Q: The target is the abasic site processing protein from Alphaproteobacteria: MCNLYTVRKSAAEVAAHFGVAAPASFNTPEETLPGYPGMVVREADGERVLESMVWGFPRPMKSKKTGVPIKPKPVNNIADLTNFMWRGIAPKPQWRCLIPLTGFAEAEGEKGSMTRTWFRVKDAPIFAWAGMWRHSDEWGAVYSGLMTDANAAIAPVHNRMPVLLQEDEYDRWLHGSLADVEAFRDRVFPDKLIEMDRTTELWSRRAAKSAETN

The starting 74-residue minibinder is: GSKLIYENKNVLILRVKMPDGKEKNFVYIFDGPASTAKPKDAKYSFEVKESDLEEFIDYADYYDIKKIVYIVFN

The predicted pose of the binder on its target:
């Protein structure tokens, strides 16, 4: 599961990379977390646009004790294209998006003291994660990223990875058939293009924030 | 045979033993009361994997049927 990624570039730099007209400004944090706003690129009226959406489709939740509805859970990863949440949108190019990123993290270590391991694409200051989006009643426009089996670079840390796209693959993702979507899911992204940075940074933002203030 | 897994006003979920011995869960959606309808008369039907069943039931409890149809088919 990918639950943390970064965009450490301006909206203008992201827009330039994807060939879109830049908005004047975006107020999104450099770190993107499930249920919070992130940048996406989609096609509208034959043109690429850069928009803010919420990372995760709202999943209804209820208290196991009382049965009362509680805050929806963000479904921010597309793990199985046959799940009822994805099967209607996956065949339709209009619901495709590109998720700009500069890196993504996975947790490593012992429960309660896990640390962040960062991954990026070699020589790619900005790269893309294959995504899908939809309108939601709860959070407006929402998006989720397609997952696949980890390649040899990521497998020592986690058994899943984002479906990463190179620049010459952007149009095929945005316009392709369901067969193209499945081909990207099943394609092994070259492990030699992945750079890894194991850190001592705590996964828990609460623990990391507390350390900063002390 | 089949086993009733879930029912609300317009939604029926049955677990069906297939000819190969495997079990599958099918959702049936009706314009009228599910309690008086037969699966063959459903307006919509589709399979839900066992691993997704609890999640789908949460959706069926929360959303009206128009939203469920939108989510699954559109």
């Amino acid at each position: 599961m990918c639950n943390l990624y970064t965009v450490r570039k301006s909206a203008a730099e992201v827009a330039a990379h994807f060939g879109v007209a830049a908005p004047a400004s975006f107020n999104t944090p450099e770190e993107t977390l499930p249920g919070y706003p992130g940048m996406v690129v989609r096609e509208a009226d034959g043109e690429r646009v850069l928009e803010s959406m919420v990372w995760g489709f709202p999943r209804p939740m209820k208290s196991k004790k009382t049965g009362v509805p509680i805050k929806p859970k963000p479904v921010n990863n597309i793990a199985d294209l046959t799940n009822f949440m994805w099967r209607g949108i996956a065949p339709k190019p209009q619901w495709r998006c590109l998720i700009p990123l500069t890196g993504f993290a996975e947790a490593e270590g012992e429960k309660g003291s896990m640390t962040r391991t960062w991954f990026r694409v070699k020589d790619a200051p900005i790269f893309a994660w294959a995504g899908m989006w939809r309108h939601s009643d709860e959070w407006g426009a929402v998006y989720s990223g397609l997952m696949t089996d980890a390649n040899a670079a990521i497998a020592p840390v986690h058994n899943r990875m984002p479906v990463l796209l190179q620049e010459d693959e952007y149009d095929r993702w945005l316009h392709g058939s369901l067969a193209d979507v499945e081909a990207f899911r099943d394609r092994v992204f070259p492990d030699k293009l992945i750079e890894m940075d194991r850190t001592t940074e705590l996964w828990s933002r609460r623990a990391a924030k507390s350390a900063e203030t002390n | 045979g089949s086993k009733l897994i879930y029912e609300n006003k317009n939604v029926l979920i049955l677990r069906v033993k297939m000819p190969d011995g495997k079990e599958k869960n099918f959702v049936y959606i009706f314009d009228g009361p599910a309690s008086t309808a037969k699966p063959k008369d459903a307006k919509y039907s589709f399979e839900v994997k066992e691993s997704d069943l609890e999640e789908f039931i949460d959706y069926a409890d929360y959303y009206d049927i128009k939203k469920i149809v939108y989510i699954v088919f559109n």

A: All structures and outcomes here are computed predictions, not measurements.

Q: The binder's E55, in the first helix, salt-bridges to target R59, hydrogen-bonds to N83 and rests against F84. Does E55->R weaken binding?

A: Yes, it is predicted to be far weaker, so the starting sequence remains the parent. No reliable bound structure emerges. A positive charge facing target R59 probably turns attraction into repulsion.

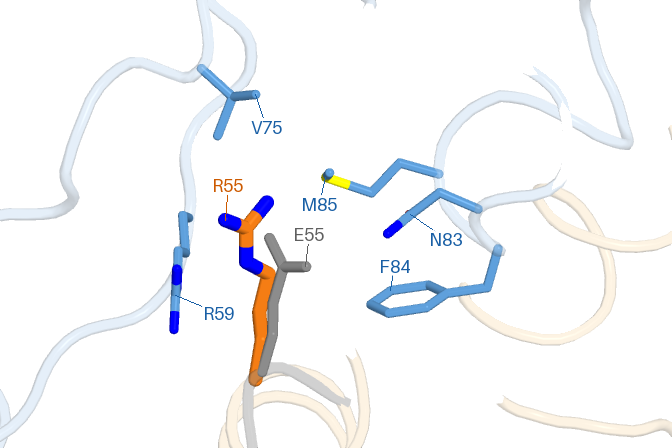
E55->R overlaid on the parent's pose near target R59, N83 and F84, with the old side chain gray, the new one orange and target residues blue. In every panel, a dashed line is a polar contact in that particular model; the text goes by what most predictions agree on, which may be fewer bonds.

Q: In the same helix, Y62 lies against target P60 and P69. Would Y62->R hold on more firmly?

A: No, much less firmly in the prediction, and its placement is uncertain. Prolines offer nonpolar rings that likely suit an aromatic face better than a flexible, charged chain.

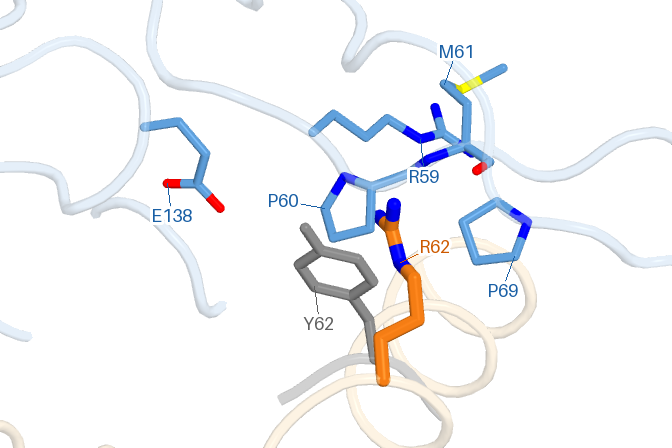
Y62->R overlaid on the parent's pose near target P60 and P69.

Q: Binder Y59, also in that helix, hydrogen-bonds to the backbone of target P58 and contacts R59, P60, F84 and M85. Summarise the consequence of Y59->F.

A: Enhanced predicted binding, making this candidate the parent sequence. The hydrogen bond goes, but the ring keeps its other partners. In these largely nonpolar surroundings, burying a hydroxyl may cost more than its bond repays.

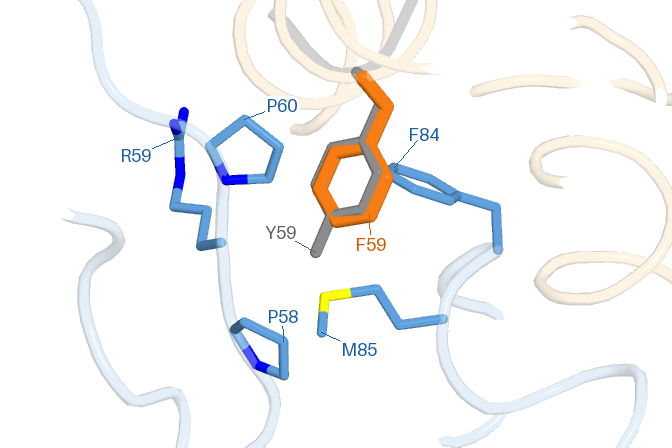
Y59->F among target P58, R59, P60, F84 and M85.

Q: Near the binder's C-terminus, F73 makes a backbone hydrogen bond with target K92. What is the effect of F73->M?

A: Negative, as modelled. Methionine keeps that bond, so the contacts do not explain the decline.

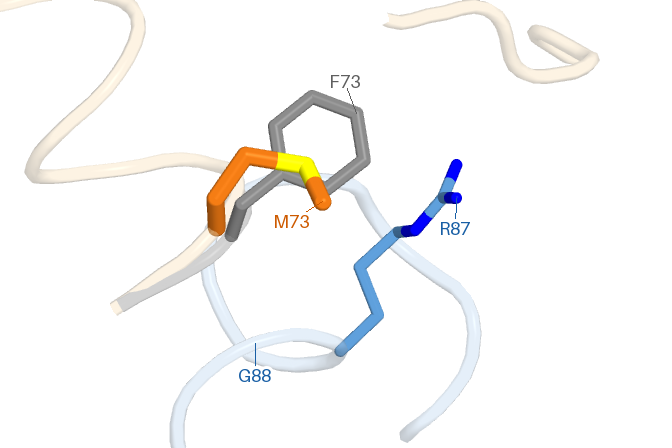
F73->M beside target R87 and G88.

Q: D61, in the binder's first helix, leans on target K62 and forms a salt bridge with it. How does D61->Y compare with the parent sequence?

A: It is predicted to underperform badly. Tyrosine finds no lasting contact, and losing the charge pair is the likely cause.

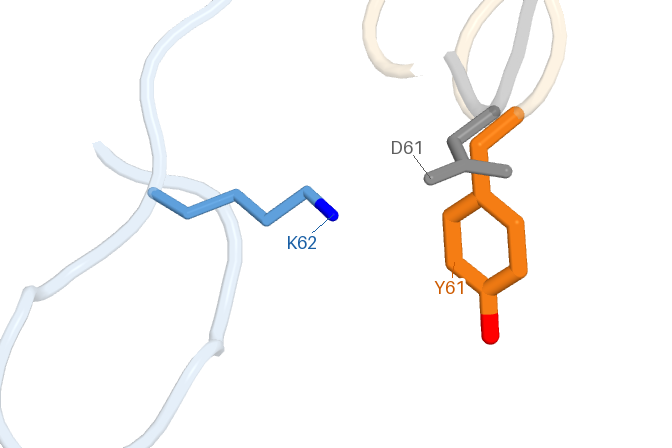
D61->Y near target K62.

Q: Earlier in that helix, S51 has no consistent contact with the target. Does S51->K make a weaker binder?

A: Not weaker, just about equivalent in the prediction, and it is not kept. Lysine forms a salt bridge with target D80. Binder K49 already pairs with that aspartate, so a second partner may add little.

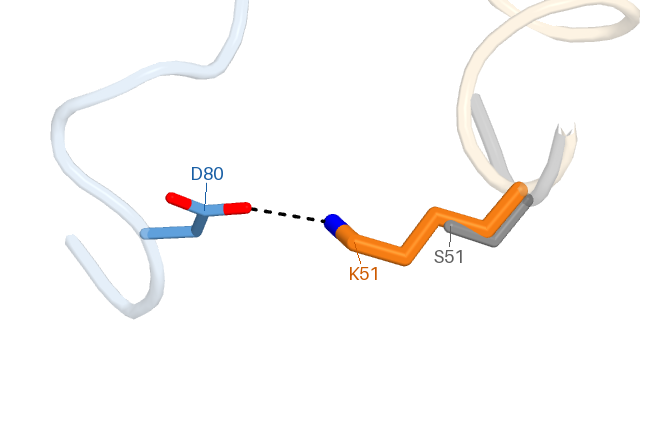
S51->K near target D80.

Q: The binder's last residue, N74, has a backbone hydrogen bond with target W95. Would N74->L give a firmer hold?

A: Yes, a firmer one is predicted, and the parent sequence now carries F59 and L74. The backbone bonds switch to target K92 and R134. Binder Y70 also gains a backbone bond with R134, while binder F46 meets target F84 and R87. Leucine may help by reseating this end of the chain.

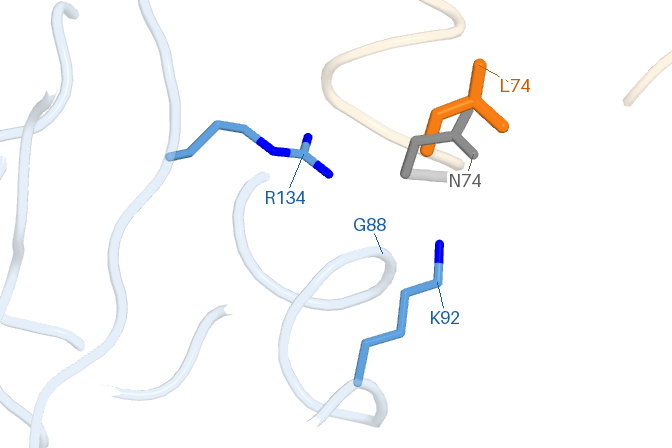
N74->L near target G88, K92 and R134.

Q: Binder F56, in the first helix, presses against target F84. What is the binding consequence of F56->R?

A: Sharply reduced predicted binding, with no dependable docking arrangement. Arginine probably disrupts the nonpolar cluster around target F84.

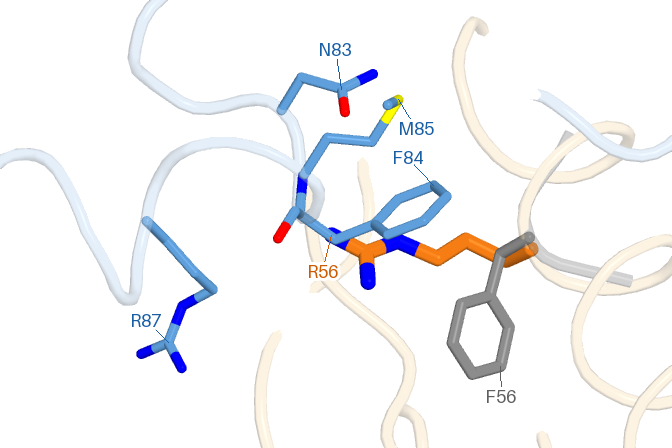
F56->R overlaid on the parent's pose near target N83, F84, M85 and R87.

Q: Binder V72 touches target F84 and R87, and its backbone hydrogen-bonds to that of G88. What is the effect of V72->T, in brief?

A: Negative, by prediction. Threonine only grazes those residues. Binder L74 picks up target I89, W95 and R134, but F46 loses its contacts and Y70 its backbone bond. Threonine is shaped like valine, so its polar hydroxyl is the likely problem.

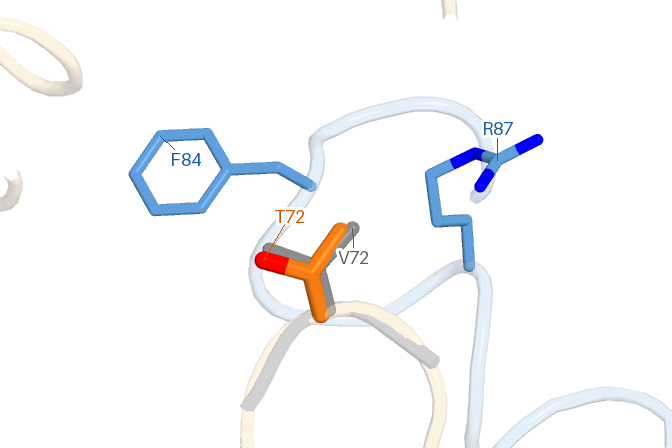
V72->T beside target F84 and R87.

Q: V48, in the loop before the binder's first helix, makes no stable target contact. Evaluate V48->L against the parent sequence.

A: It is expected to outperform it, so L48 joins F59 and L74 in the parent. Leucine only brushes target F84, but binder D52 now rests on that ring and no longer sits close to the like-charged target D80. Binder F46 and V72 lose touch with target R87. The benefit may come indirectly, from a small repositioning.

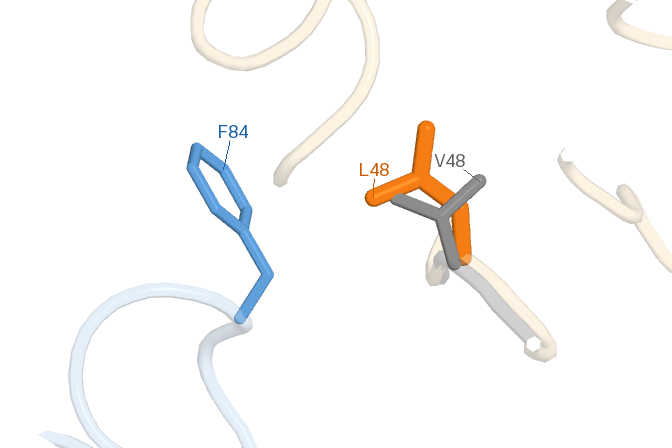
V48->L near target F84.

Q: With that leucine just skimming target F84, does L48->H weaken the binder?

A: Yes, greatly, according to the prediction. Histidine contacts F84 more fully, yet binder D52 leaves that ring, D58 loses its salt bridge with target K62, and Y70 loses its backbone bond with target R134. A polar ring may fit poorly here and unsettle other contacts.

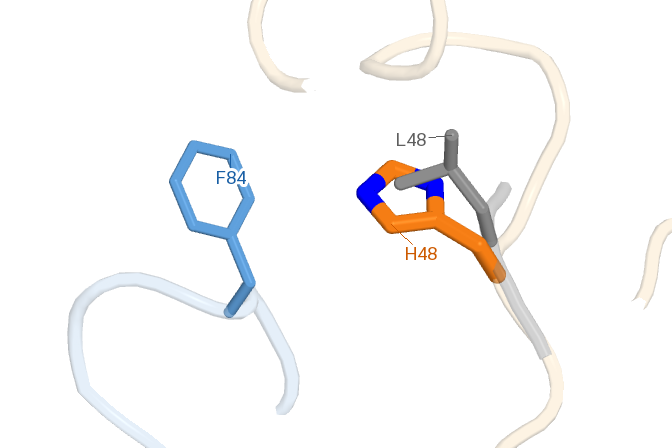
L48->H near target F84.

Q: Binder F59 nestles among target R59, P60, F84 and M85. Would F59->W grip more firmly?

A: No, the modelled grip is far looser. Tryptophan loses target R59 while keeping the others, and binder Y70 and L74 lose their backbone bonds with target R134. The larger ring is probably too bulky for the space.

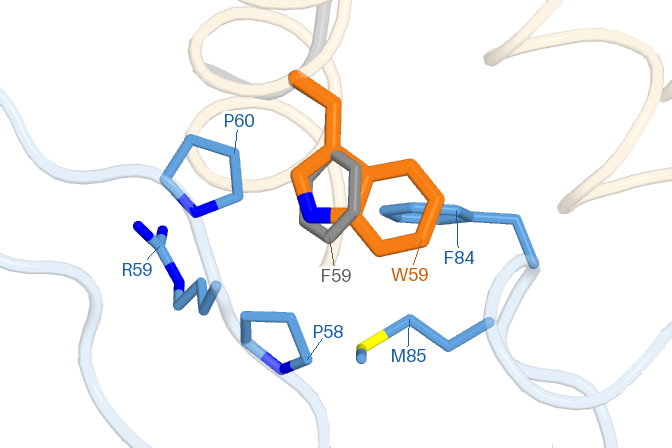
F59->W among target P58, R59, P60, F84 and M85.

Q: Returning to binder F56 and its contact with target F84, summarise the consequence of F56->I.

A: Reduced predicted binding. Isoleucine still touches F84, but binder F46 no longer does, and Y70 lets go of target R134 as L74 gains target I89 and W95. Nonpolar character alone seems insufficient, so the ring's size or flatness likely matters.

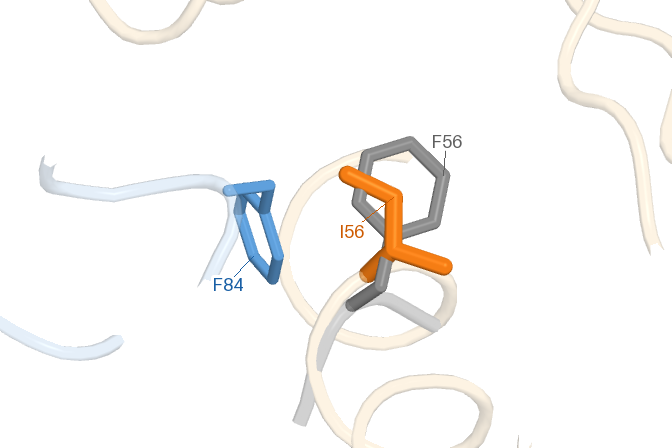
F56->I beside target F84.

Q: And F59->T, replacing the ring that touches target R59, P60, F84 and M85: what is its effect?

A: Negative, as computed. Threonine reaches only F84, and binder F46 and D52 slip off that residue, although I71 gains it. A small polar side chain probably leaves the site underfilled.

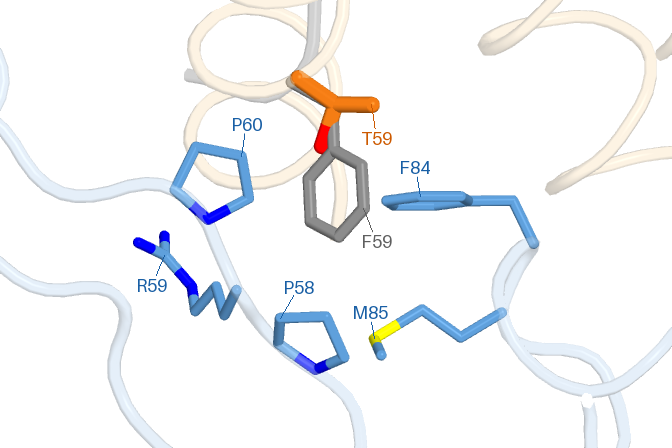
F59->T among target P58, R59, P60, F84 and M85.

Q: In the current parent sequence, F73 lies against target R87. How does F73->L compare?

A: It is predicted to fall far short. Leucine trades that contact for a backbone bond with target K92. Binder F46 moves from target F84 to R87, and Y70 loses target R134. Since methionine also fared worse, an aromatic ring may matter here, perhaps as a flat surface for arginine.

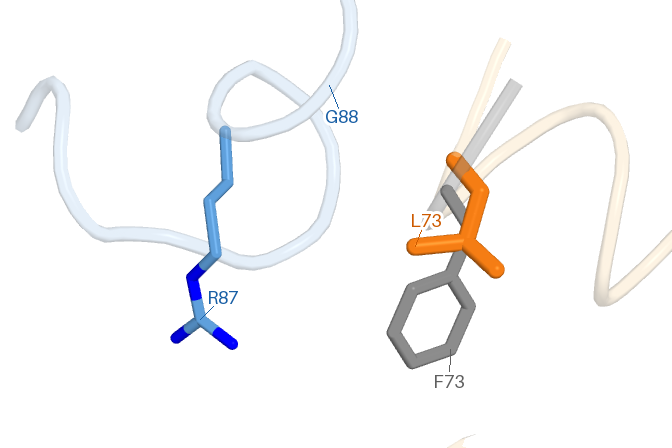
F73->L beside target R87 and G88.

Q: Binder L74 makes backbone hydrogen bonds with target K92 and R134. Is L74->D a weaker binder?

A: Yes, a much weaker one in the prediction. Aspartate makes only glancing contact with target I89, K92, W95 and R134, forming no salt bridge despite the positive neighbours. Binder D52 also leaves target F84 and returns near D80. With leucine ahead of both asparagine and aspartate, this position seems to prefer a nonpolar residue.

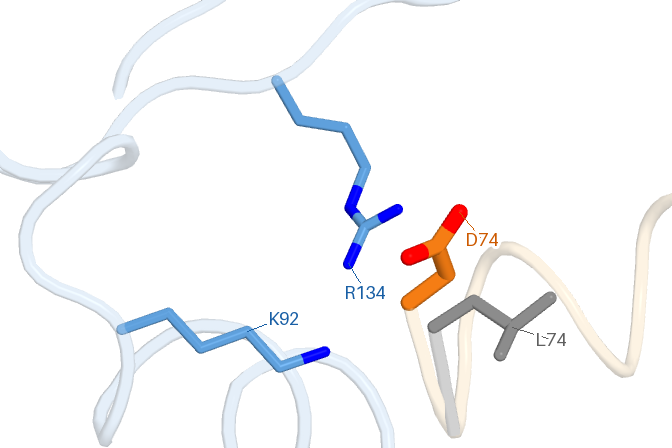
L74->D near target K92 and R134.

Q: F46, on a binder strand, rests on target F84. Would F46->W hold more firmly?

A: No, less firmly, as modelled. Tryptophan contacts target R87 instead, possibly because it is too large to settle beside F84.

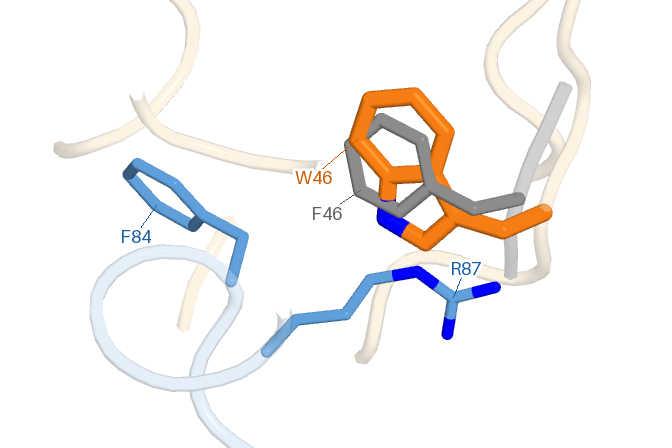
F46->W near target F84 and R87.

Q: Binder D61 still pairs with target K62. Summarise the consequence of D61->Y in the present parent sequence.

A: Greatly reduced predicted binding again. Tyrosine scarcely reaches K62, and a regained contact between binder V72 and target R87 does not compensate. The same result in two backgrounds suggests that the salt bridge matters.

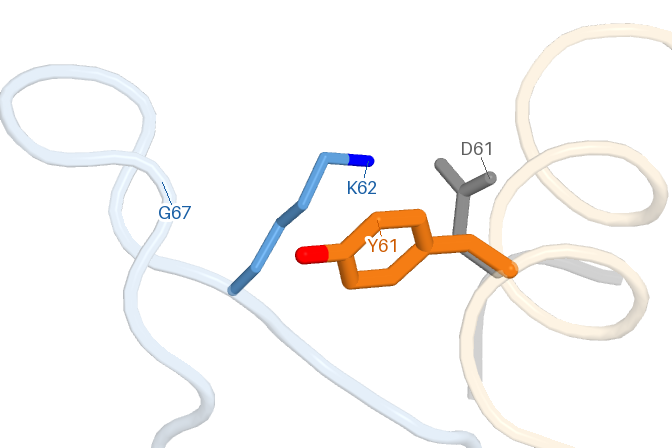
D61->Y near target K62 and G67.

Q: Which design comes out best overall?

A: The one carrying V48->L, Y59->F and N74->L, which is predicted to bind far better than the start and has a confidently modelled interface: GSKLIYENKNVLILRVKMPDGKEKNFVYIFDGPASTAKPKDAKYSFELKESDLEEFIDFADYYDIKKIVYIVFL

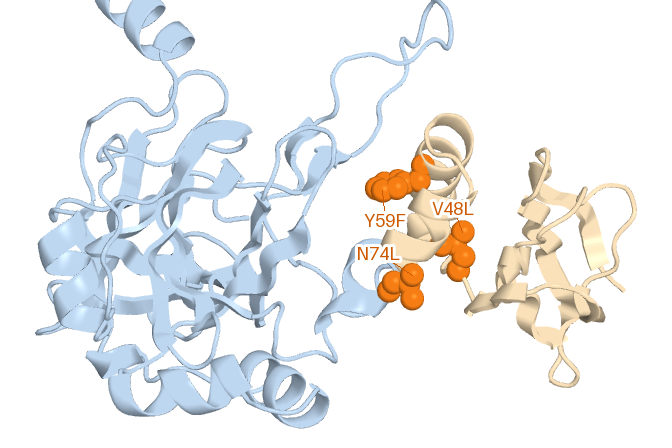
The final complex, with the target pale blue, the binder pale orange and the side chains that differ from the start as orange spheres.

Q: What does this target want from a binder?

A: The predictions favor a closely fitted nonpolar cluster around target F84, built from binder F46, F56, F59 and V72, with leucine at 48 on its edge. Position 59 also covers target R59, P60 and M85, and phenylalanine suits it better than tyrosine, tryptophan or threonine. Aromatic rings are favored at binder 62, against target P60 and P69, and at 73, against target R87. Leucine is preferred at 74, where the backbone bonds to target K92 and R134.

Around that core, they favor acidic residues at binder 55 and 61, facing target R59 and K62. They disfavor arginine at 55, 56 or 62, tryptophan at 46 or 59, non-aromatic replacements at 56 or 73, and polar ones at 48, 72 or 74. An extra contact is no guarantee of improvement, as the salt bridge from lysine at 51 brings no clear predicted gain.